# Side-chain changes in an antibody Fv against a bacterial DUF503 protein

The starting design was an antibody Fv modelled against a bacterial DUF503 domain-containing protein, lying across several strands and a neighbouring helix. All structures and binding outcomes here were predicted by computation, and none was measured.

Target sequence: MRVNCSGNPGVKNKKRKIENRMLLGICTINLYFPDSHSLKDKRSIIKSIKLRIRNNFNVSVSEINNYDLWKNTTLGIACIGNEKRYLNGVLNEVIKFIENQNKLQVINFKTTIL

Starting design: VH: QVQLQESGPGLVKPSETLSLTCTVSGFSVSRYFLHWVRQAPGKGLEWLGVIPDKENTYYNTPFTSRLTISVDTSKNQFSLKLSSVTAADTAVYYCARAKSPYLDHWGQGTLVTVSS VL: EIVLTQSPDFQSVTPKEKVTITCRASQSTEQPIHWYQQKPDQSPKLLIKHTTDLMSGIPSRFSGSGSGTDFTLTINSLEAEDAATYYCQQKDGFLMTFGQGTKLEIK

Here is the predicted structure of the unmutated complex.
């Protein structure tokens, strides 16, 4: 697909423009549940943690992979903002919150700003 | 307070098994990832492996055939066995813990020398 | 497999100077980097977690930054007690990797 660009040879205007920018912060976090011995055990822990995250942060949170494992899950966390520093700050606080929860351990995580 | 302490023989003969125990206090071994890391004299840190629970272990690739990490929750201890040792296995061995992807507390380390 | 390469391997420094140590990952990581300090004859100590977060009790002259494949540890005004070897570290799944280390000596 080619964009048809026609240049205007008129007056060059240097305007400073403040644009509304929507950035998306995404965190994928892999969790381990050493005391989980069934899918039921894991689901109970995950339900509780998702609720606590939603109650403490303005973020979306969902289980996105590893549904059928007894001891592992992958959570996805997302938030919207207009600055990278803000989004990274929010996601860092969510990660710290998860790290302090009982009954789980953090395997790793990835954070991406889109 | 949180402490980890390595113990075991300081001298091991070639071809034998190096065996170490980490005794911990101030936390339960069942609530943390438990790691072993070593450091040859004058060299850098080399990660050996982790035991997330009694049923699962993960080892650095060069050690998968020789390394066993185990945990004893009743004694609040975890252990390392490295079979078929050579002089290249001479190092300071550290135990460490993690609840996240970094090692927040380390033992003092114990030197194990492999010599005939 | 991810390899962490630190630079320099060794640096002789004067007190009060600014020191920068780099850590480069062989592949782009969206994973954070963690920094450790190891003084002679001691075990390593975690300095910085999650690329930028100083651990409790670590002086504010230490800072960390970076993203993607390039990360730095900065000591803004070197003190004599900062003579040590510094390691970067990351984790992919359950597998943990250390950089080869950077040794700082005081002139």

Numbering is sequential along each chain, not by an antibody scheme. Heavy CDR-H1 and CDR-H2 gathered around target Tyr32, Gln105 and Ile107, while CDR-H3 reached target Glu99 and Val106. The light chain followed the target strand from Ile107 to Thr112 and met the helix at Lys96 and Glu99. Each trial was compared with the baseline, the best design up to that point.

Trial 1. In heavy Asn56Tyr + Pro101Trp, the asparagine had hydrogen-bonded to target Tyr32, and the proline had grazed target Glu99, Val106 and Ile107. Predicted association was on par with the baseline, which stood. The tryptophan settled against target Ile95, Glu99, Val106 and Phe109, but the tyrosine made no hydrogen bond, so gains and losses may have cancelled.

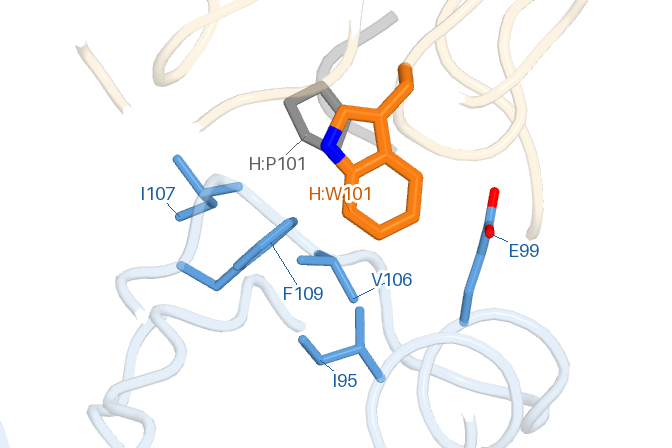
Heavy Pro101Trp, with the old side chain gray, the new one orange, and target Ile95, Glu99, Val106, Ile107 and Phe109 blue. These views use one predicted model apiece and draw its polar contacts as dashes; only those that persist from model to model count as bonds in the text.

Trial 2. Heavy Tyr32Ser + Asp53Trp replaced a tyrosine that brushed target Gln105 and an aspartate that hydrogen-bonded to target Tyr32 and paired with Lys71. The modelled grip was looser, and the variant was dropped. Neither new residue held a steady contact, so the missing polar interactions plausibly contributed.

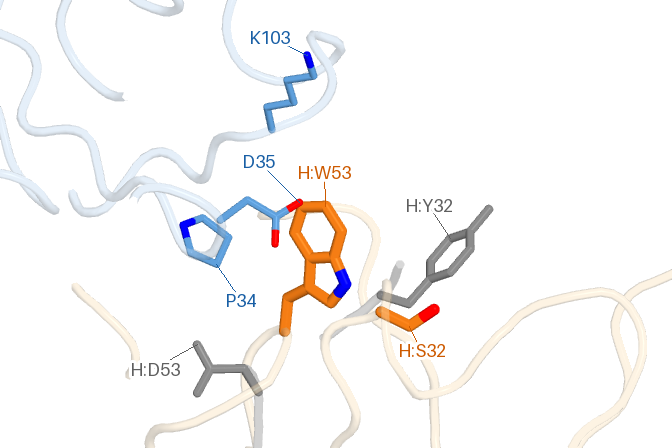
Heavy Tyr32Ser + Asp53Trp near target Pro34, Asp35 and Lys103, with the old binder laid onto the new pose.

Trial 3. Heavy Pro101Thr changed only the proline beside target Glu99, Val106 and Ile107. The binding prediction was a gain, and this became the baseline. The threonine itself made little contact, but heavy Lys99 now hydrogen-bonded to target Asn100, and light Lys91 to the backbone of target Val106, while some other contacts lapsed. Removing proline's rigid ring may have let the loop settle differently.

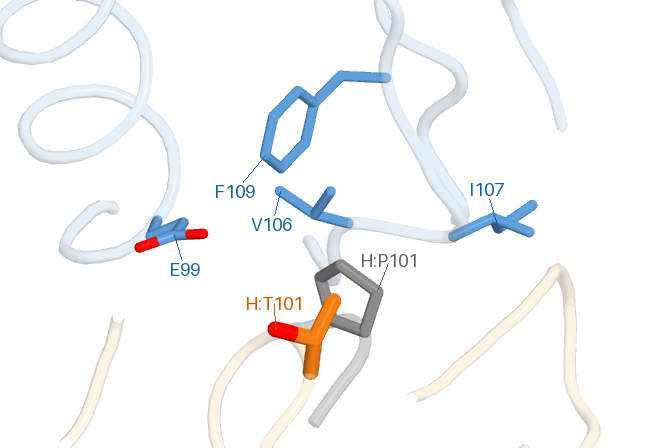
Heavy Pro101Thr with target Glu99, Val106, Ile107 and Phe109.

Trial 4. Heavy Phe33Leu + Asp53Gln came with light Glu30His. The phenylalanine had rested on target Tyr32, Pro34 and Gln105, the aspartate had engaged target Tyr32 and Lys71, and the glutamate had lain against target Lys110. Predicted binding improved, and all three were carried forward. In a shifted pose, the leucine met target Ile107, the glutamine lay against target Tyr32, and the histidine hydrogen-bonded to the backbone of target Thr111. The new seating may explain the gain, though no single change can be credited.

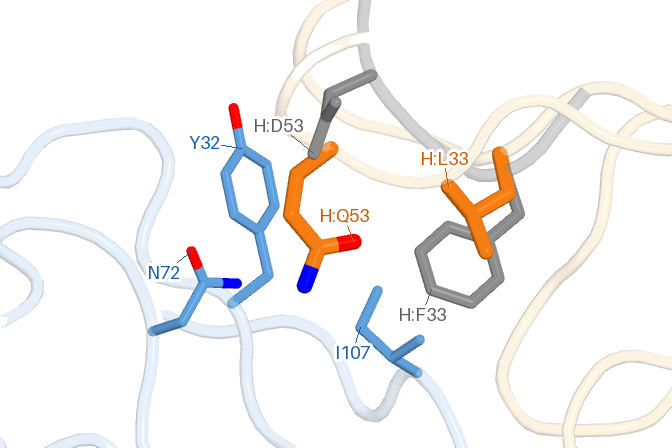
Heavy Phe33Leu + Asp53Gln near target Tyr32, Asn72 and Ile107, with the old binder laid onto the new pose.

Trial 5. Heavy Tyr102His exchanged a ring that only skimmed target Glu99. Computed association was disfavored relative to the baseline, so tyrosine stayed. Histidine skimmed the same residue, while CDR-H1 lost contacts with target Tyr32 and Gln105 and heavy Lys99 gained backbone partners. Any effect was probably indirect.

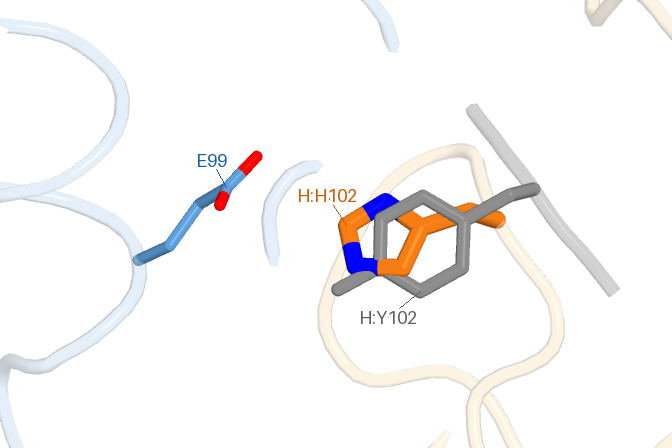
Heavy Tyr102His beside target Glu99.

Trial 6. Heavy Gln53Asp + light His30Asn replaced the glutamine against target Tyr32 and the histidine that engaged target Lys110 and Thr111. The predicted grip was far looser, and neither was kept. Both shorter side chains made only glancing contact, suggesting that reach mattered at one or both sites.

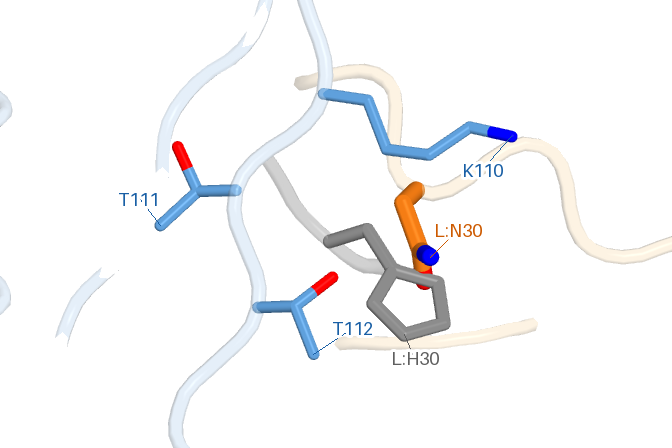
Light His30Asn with target Lys110, Thr111 and Thr112.

Trial 7. Heavy Ser30Ala accompanied light Gln31Ser + Gly93Leu. The serine and glycine backbones had hydrogen-bonded to target Tyr32 and Asn108 respectively, and the glutamine had held target Phe109. The computed binding call was about no change, leaving the baseline in place. Both backbone bonds survived, as they need no particular side chain. The leucine's new contact with target Lys110 may have offset losing the glutamine's hold.

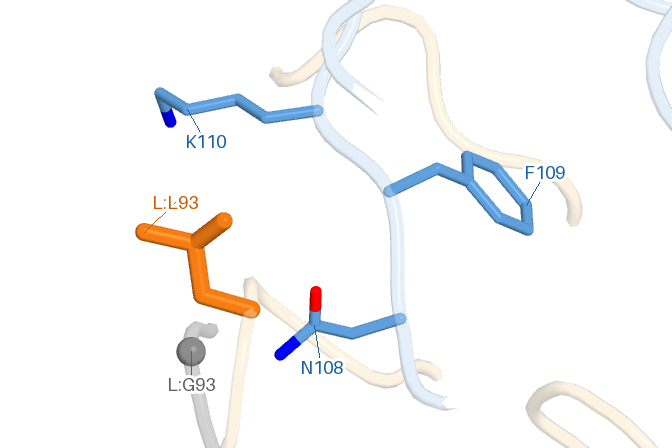
Light Gly93Leu with target Asn108, Phe109 and Lys110.

Trial 8. Heavy Gln53Leu altered the side chain lying against target Tyr32. Predicted binding was preserved, and glutamine remained. Leucine leaned on the same ring, implying that packing there could do without a polar tip.

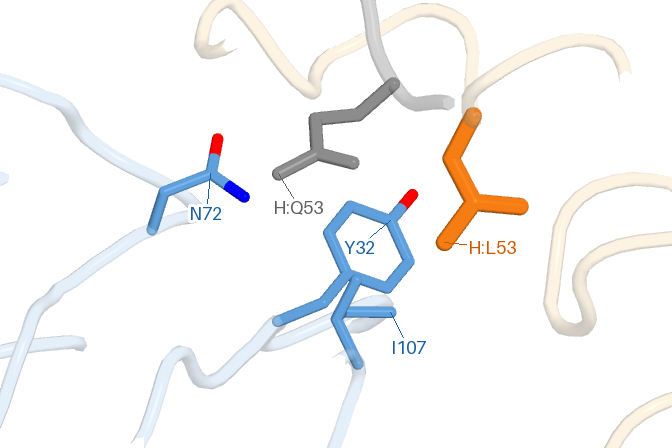
Heavy Gln53Leu with target Tyr32, Asn72 and Ile107.

Trial 9. In heavy Ala98Ser + light Asp53Thr, the alanine had made no lasting target contact, whereas the aspartate had formed a salt bridge with target Lys96. Modelled association was strongly disfavored, and the baseline held. The serine also stayed off the target, the threonine merely grazed Lys96, and several CDR-H1 contacts disappeared. Losing the charge pair is a likely cause, although the serine may have contributed.

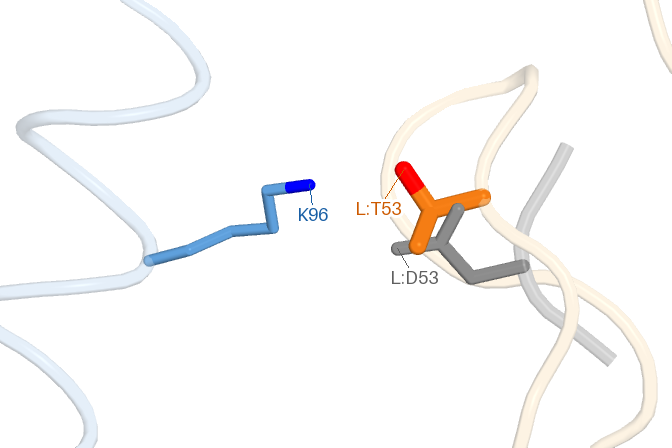
Light Asp53Thr beside target Lys96.

Trial 10. Heavy Lys99Arg replaced a lysine in faint contact with target Glu99 and Asn100. The expected grip was no tighter or looser, so lysine stayed. Arginine hydrogen-bonded to target Asn100 and the Glu99 backbone, but such bonds may only repay the cost of displacing water.

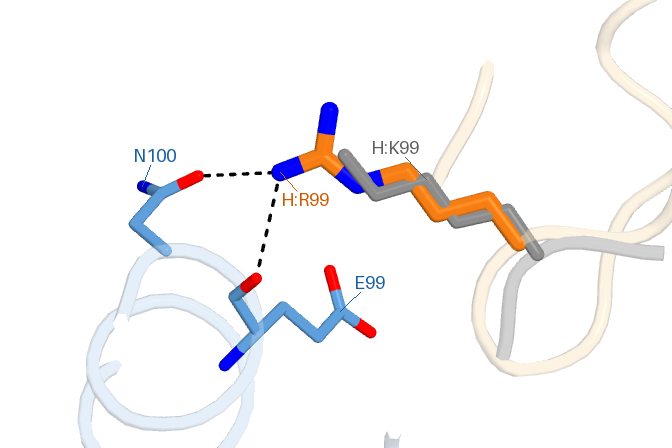
Heavy Lys99Arg with target Glu99 and Asn100.

Trial 11. Heavy Arg31Tyr + Lys99His came with light His50Glu. The arginine had touched target Pro34 and paired with Asp35, and the lysine had brushed target Glu99 and Asn100. Light His50 had rested on target Lys96 and hydrogen-bonded to Glu99. Predicted binding was severely impaired, and the changes were discarded. The variant could not be placed reliably on the target. Losing a salt bridge and putting an acid near target Glu99 are both plausible causes.

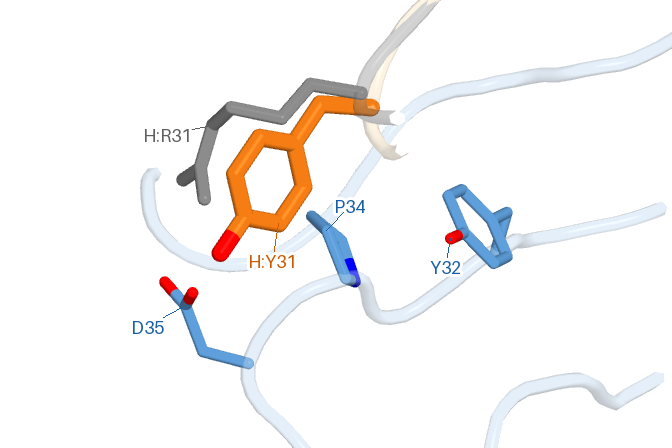
Heavy Arg31Tyr near target Tyr32, Pro34 and Asp35, with the variant laid onto the earlier design's pose.

Trial 12. Light Asp53Glu lengthened the acid paired with target Lys96. Predicted association was disfavored, and aspartate was retained. The salt bridge persisted, so the contacts do not explain the loss, though a longer, more flexible side chain may cost more to hold in place.

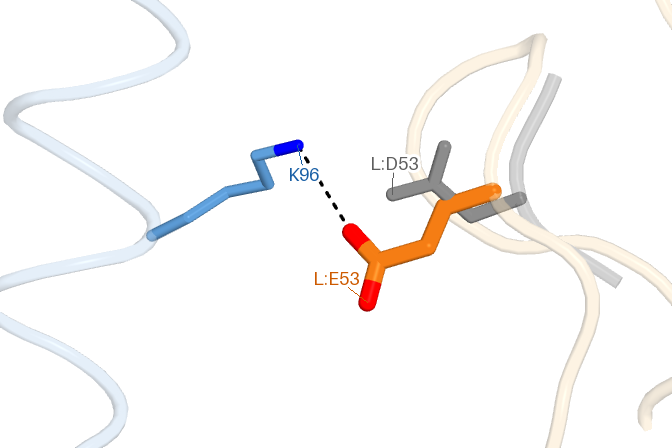
Light Asp53Glu beside target Lys96.

Trial 13. Heavy Thr101Leu accompanied light His30Gln + Lys91Met. The threonine had by now rested on target Phe109, the histidine had engaged target Lys110 and Thr111, and the lysine had hydrogen-bonded to the backbone of target Ile107. The modelled grip was about as tight as before, and nothing was carried forward. Leucine met target Asn108 and Phe109, and glutamine touched target Thr111 and hydrogen-bonded to Asn88, perhaps making up for methionine's lack of steady contact.

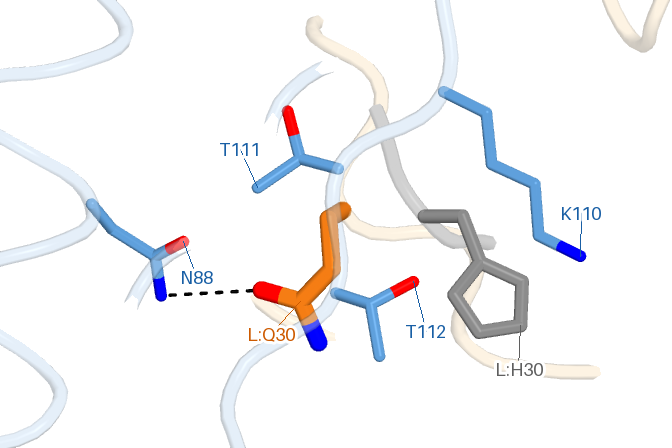
Light His30Gln with target Asn88, Lys110, Thr111 and Thr112.

Trial 14. In heavy Arg31Ile + Ser100Gly + Thr101Asn, the arginine had engaged target Pro34 and Asp35, the serine target Glu99 and Val106, and the threonine target Phe109. The binding prediction was a large loss, so the baseline stood. Isoleucine touched target Tyr32, while glycine and asparagine hydrogen-bonded to the target backbone. These contacts apparently could not replace the arginine's salt bridge and the serine's hydrogen bond, and glycine may also have loosened the loop.

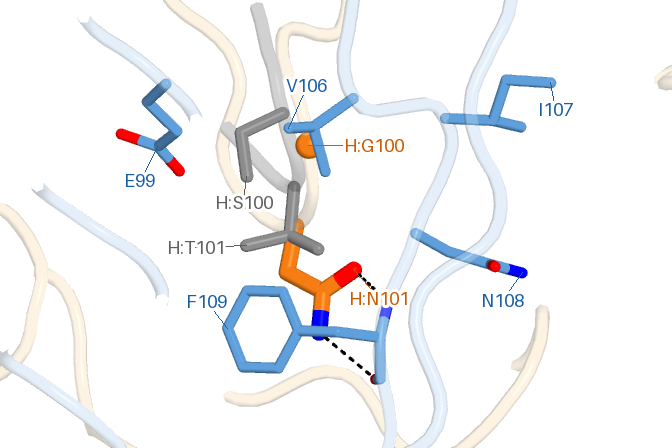
Heavy Ser100Gly + Thr101Asn with target Glu99 and Val106 through Phe109.

Trial 15. Heavy Pro52Leu + light Lys91His replaced a proline that no longer held a target contact and the lysine bonded to the backbone of target Ile107. Computed binding improved, and the pair entered the baseline. Leucine nestled against target Tyr32 and Ile107, while histidine lay against target Phe109 and hydrogen-bonded to its backbone. Either or both may have helped by covering hydrophobic surface.

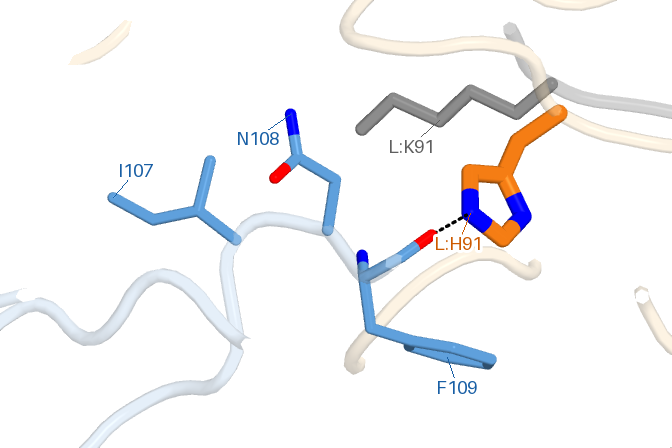
Light Lys91His with target Ile107, Asn108 and Phe109.

Trial 16. Heavy Arg31Glu + Ser100Leu replaced the arginine paired with target Asp35 and the serine hydrogen-bonded to target Glu99. Predicted association was strongly disfavored, and the variant was set aside. No dependable pose emerged, so repulsion from Asp35 and crowding near Glu99 remain inferences.

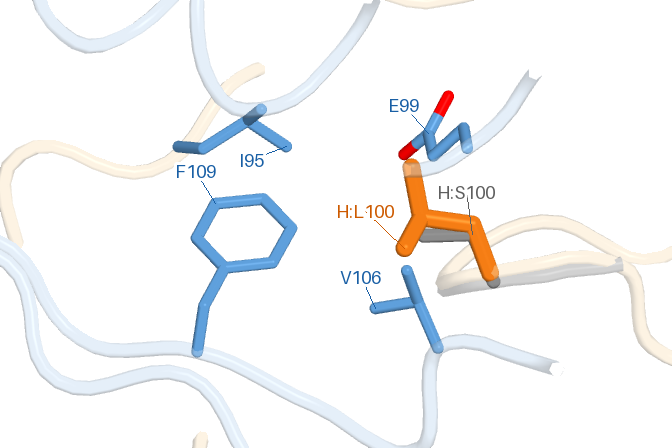
Heavy Ser100Leu near target Ile95, Glu99, Val106 and Phe109, with the variant laid onto the earlier design's pose.

The best design overall came from trial 15 and was predicted to bind far better than the start. It carried heavy Phe33Leu + Pro52Leu + Asp53Gln + Pro101Thr and light Glu30His + Lys91His.

Final design: VH: QVQLQESGPGLVKPSETLSLTCTVSGFSVSRYLLHWVRQAPGKGLEWLGVILQKENTYYNTPFTSRLTISVDTSKNQFSLKLSSVTAADTAVYYCARAKSTYLDHWGQGTLVTVSS VL: EIVLTQSPDFQSVTPKEKVTITCRASQSTHQPIHWYQQKPDQSPKLLIKHTTDLMSGIPSRFSGSGSGTDFTLTINSLEAEDAATYYCQQHDGFLMTFGQGTKLEIK

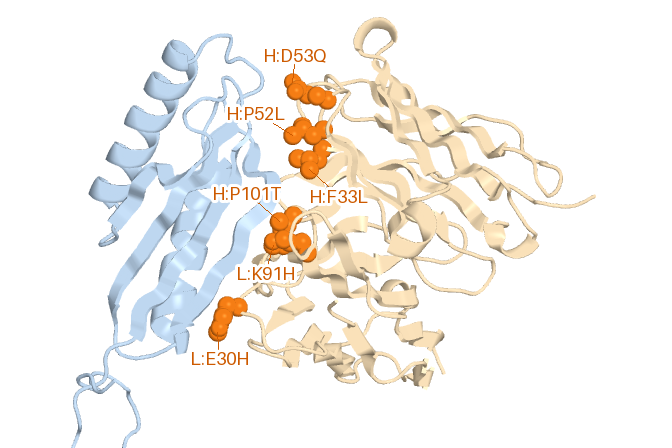
The whole final complex, with the target pale blue, the binder pale orange and side chains that differ from the start as orange spheres.

Against this target, the predictions favor covering its Tyr32, Ile107 and Phe109. Leucines at heavy 33 and 52, light Phe94, and glutamine or leucine at heavy 53 suit the Tyr32 and Ile107 patch. Heavy Thr101 and light Gln31, Pro32 and His91 surround Phe109, with the glutamine and histidine also bonding to its backbone. Light His30 extends the contact to target Thr111 and Ile113.

Around that core, the predictions favor matched polar partners: heavy Arg31 for target Asp35, the short acid light Asp53 for target Lys96, and heavy Ser100 and light His50 for target Glu99. Every variant that changed one of these fared worse, although only light Asp53 was tested alone. The predictions also argue against histidine at heavy 102 and against shortening heavy 53 and light 30 together. Extra contacts alone were a poor guide, since several variants added them with no predicted gain.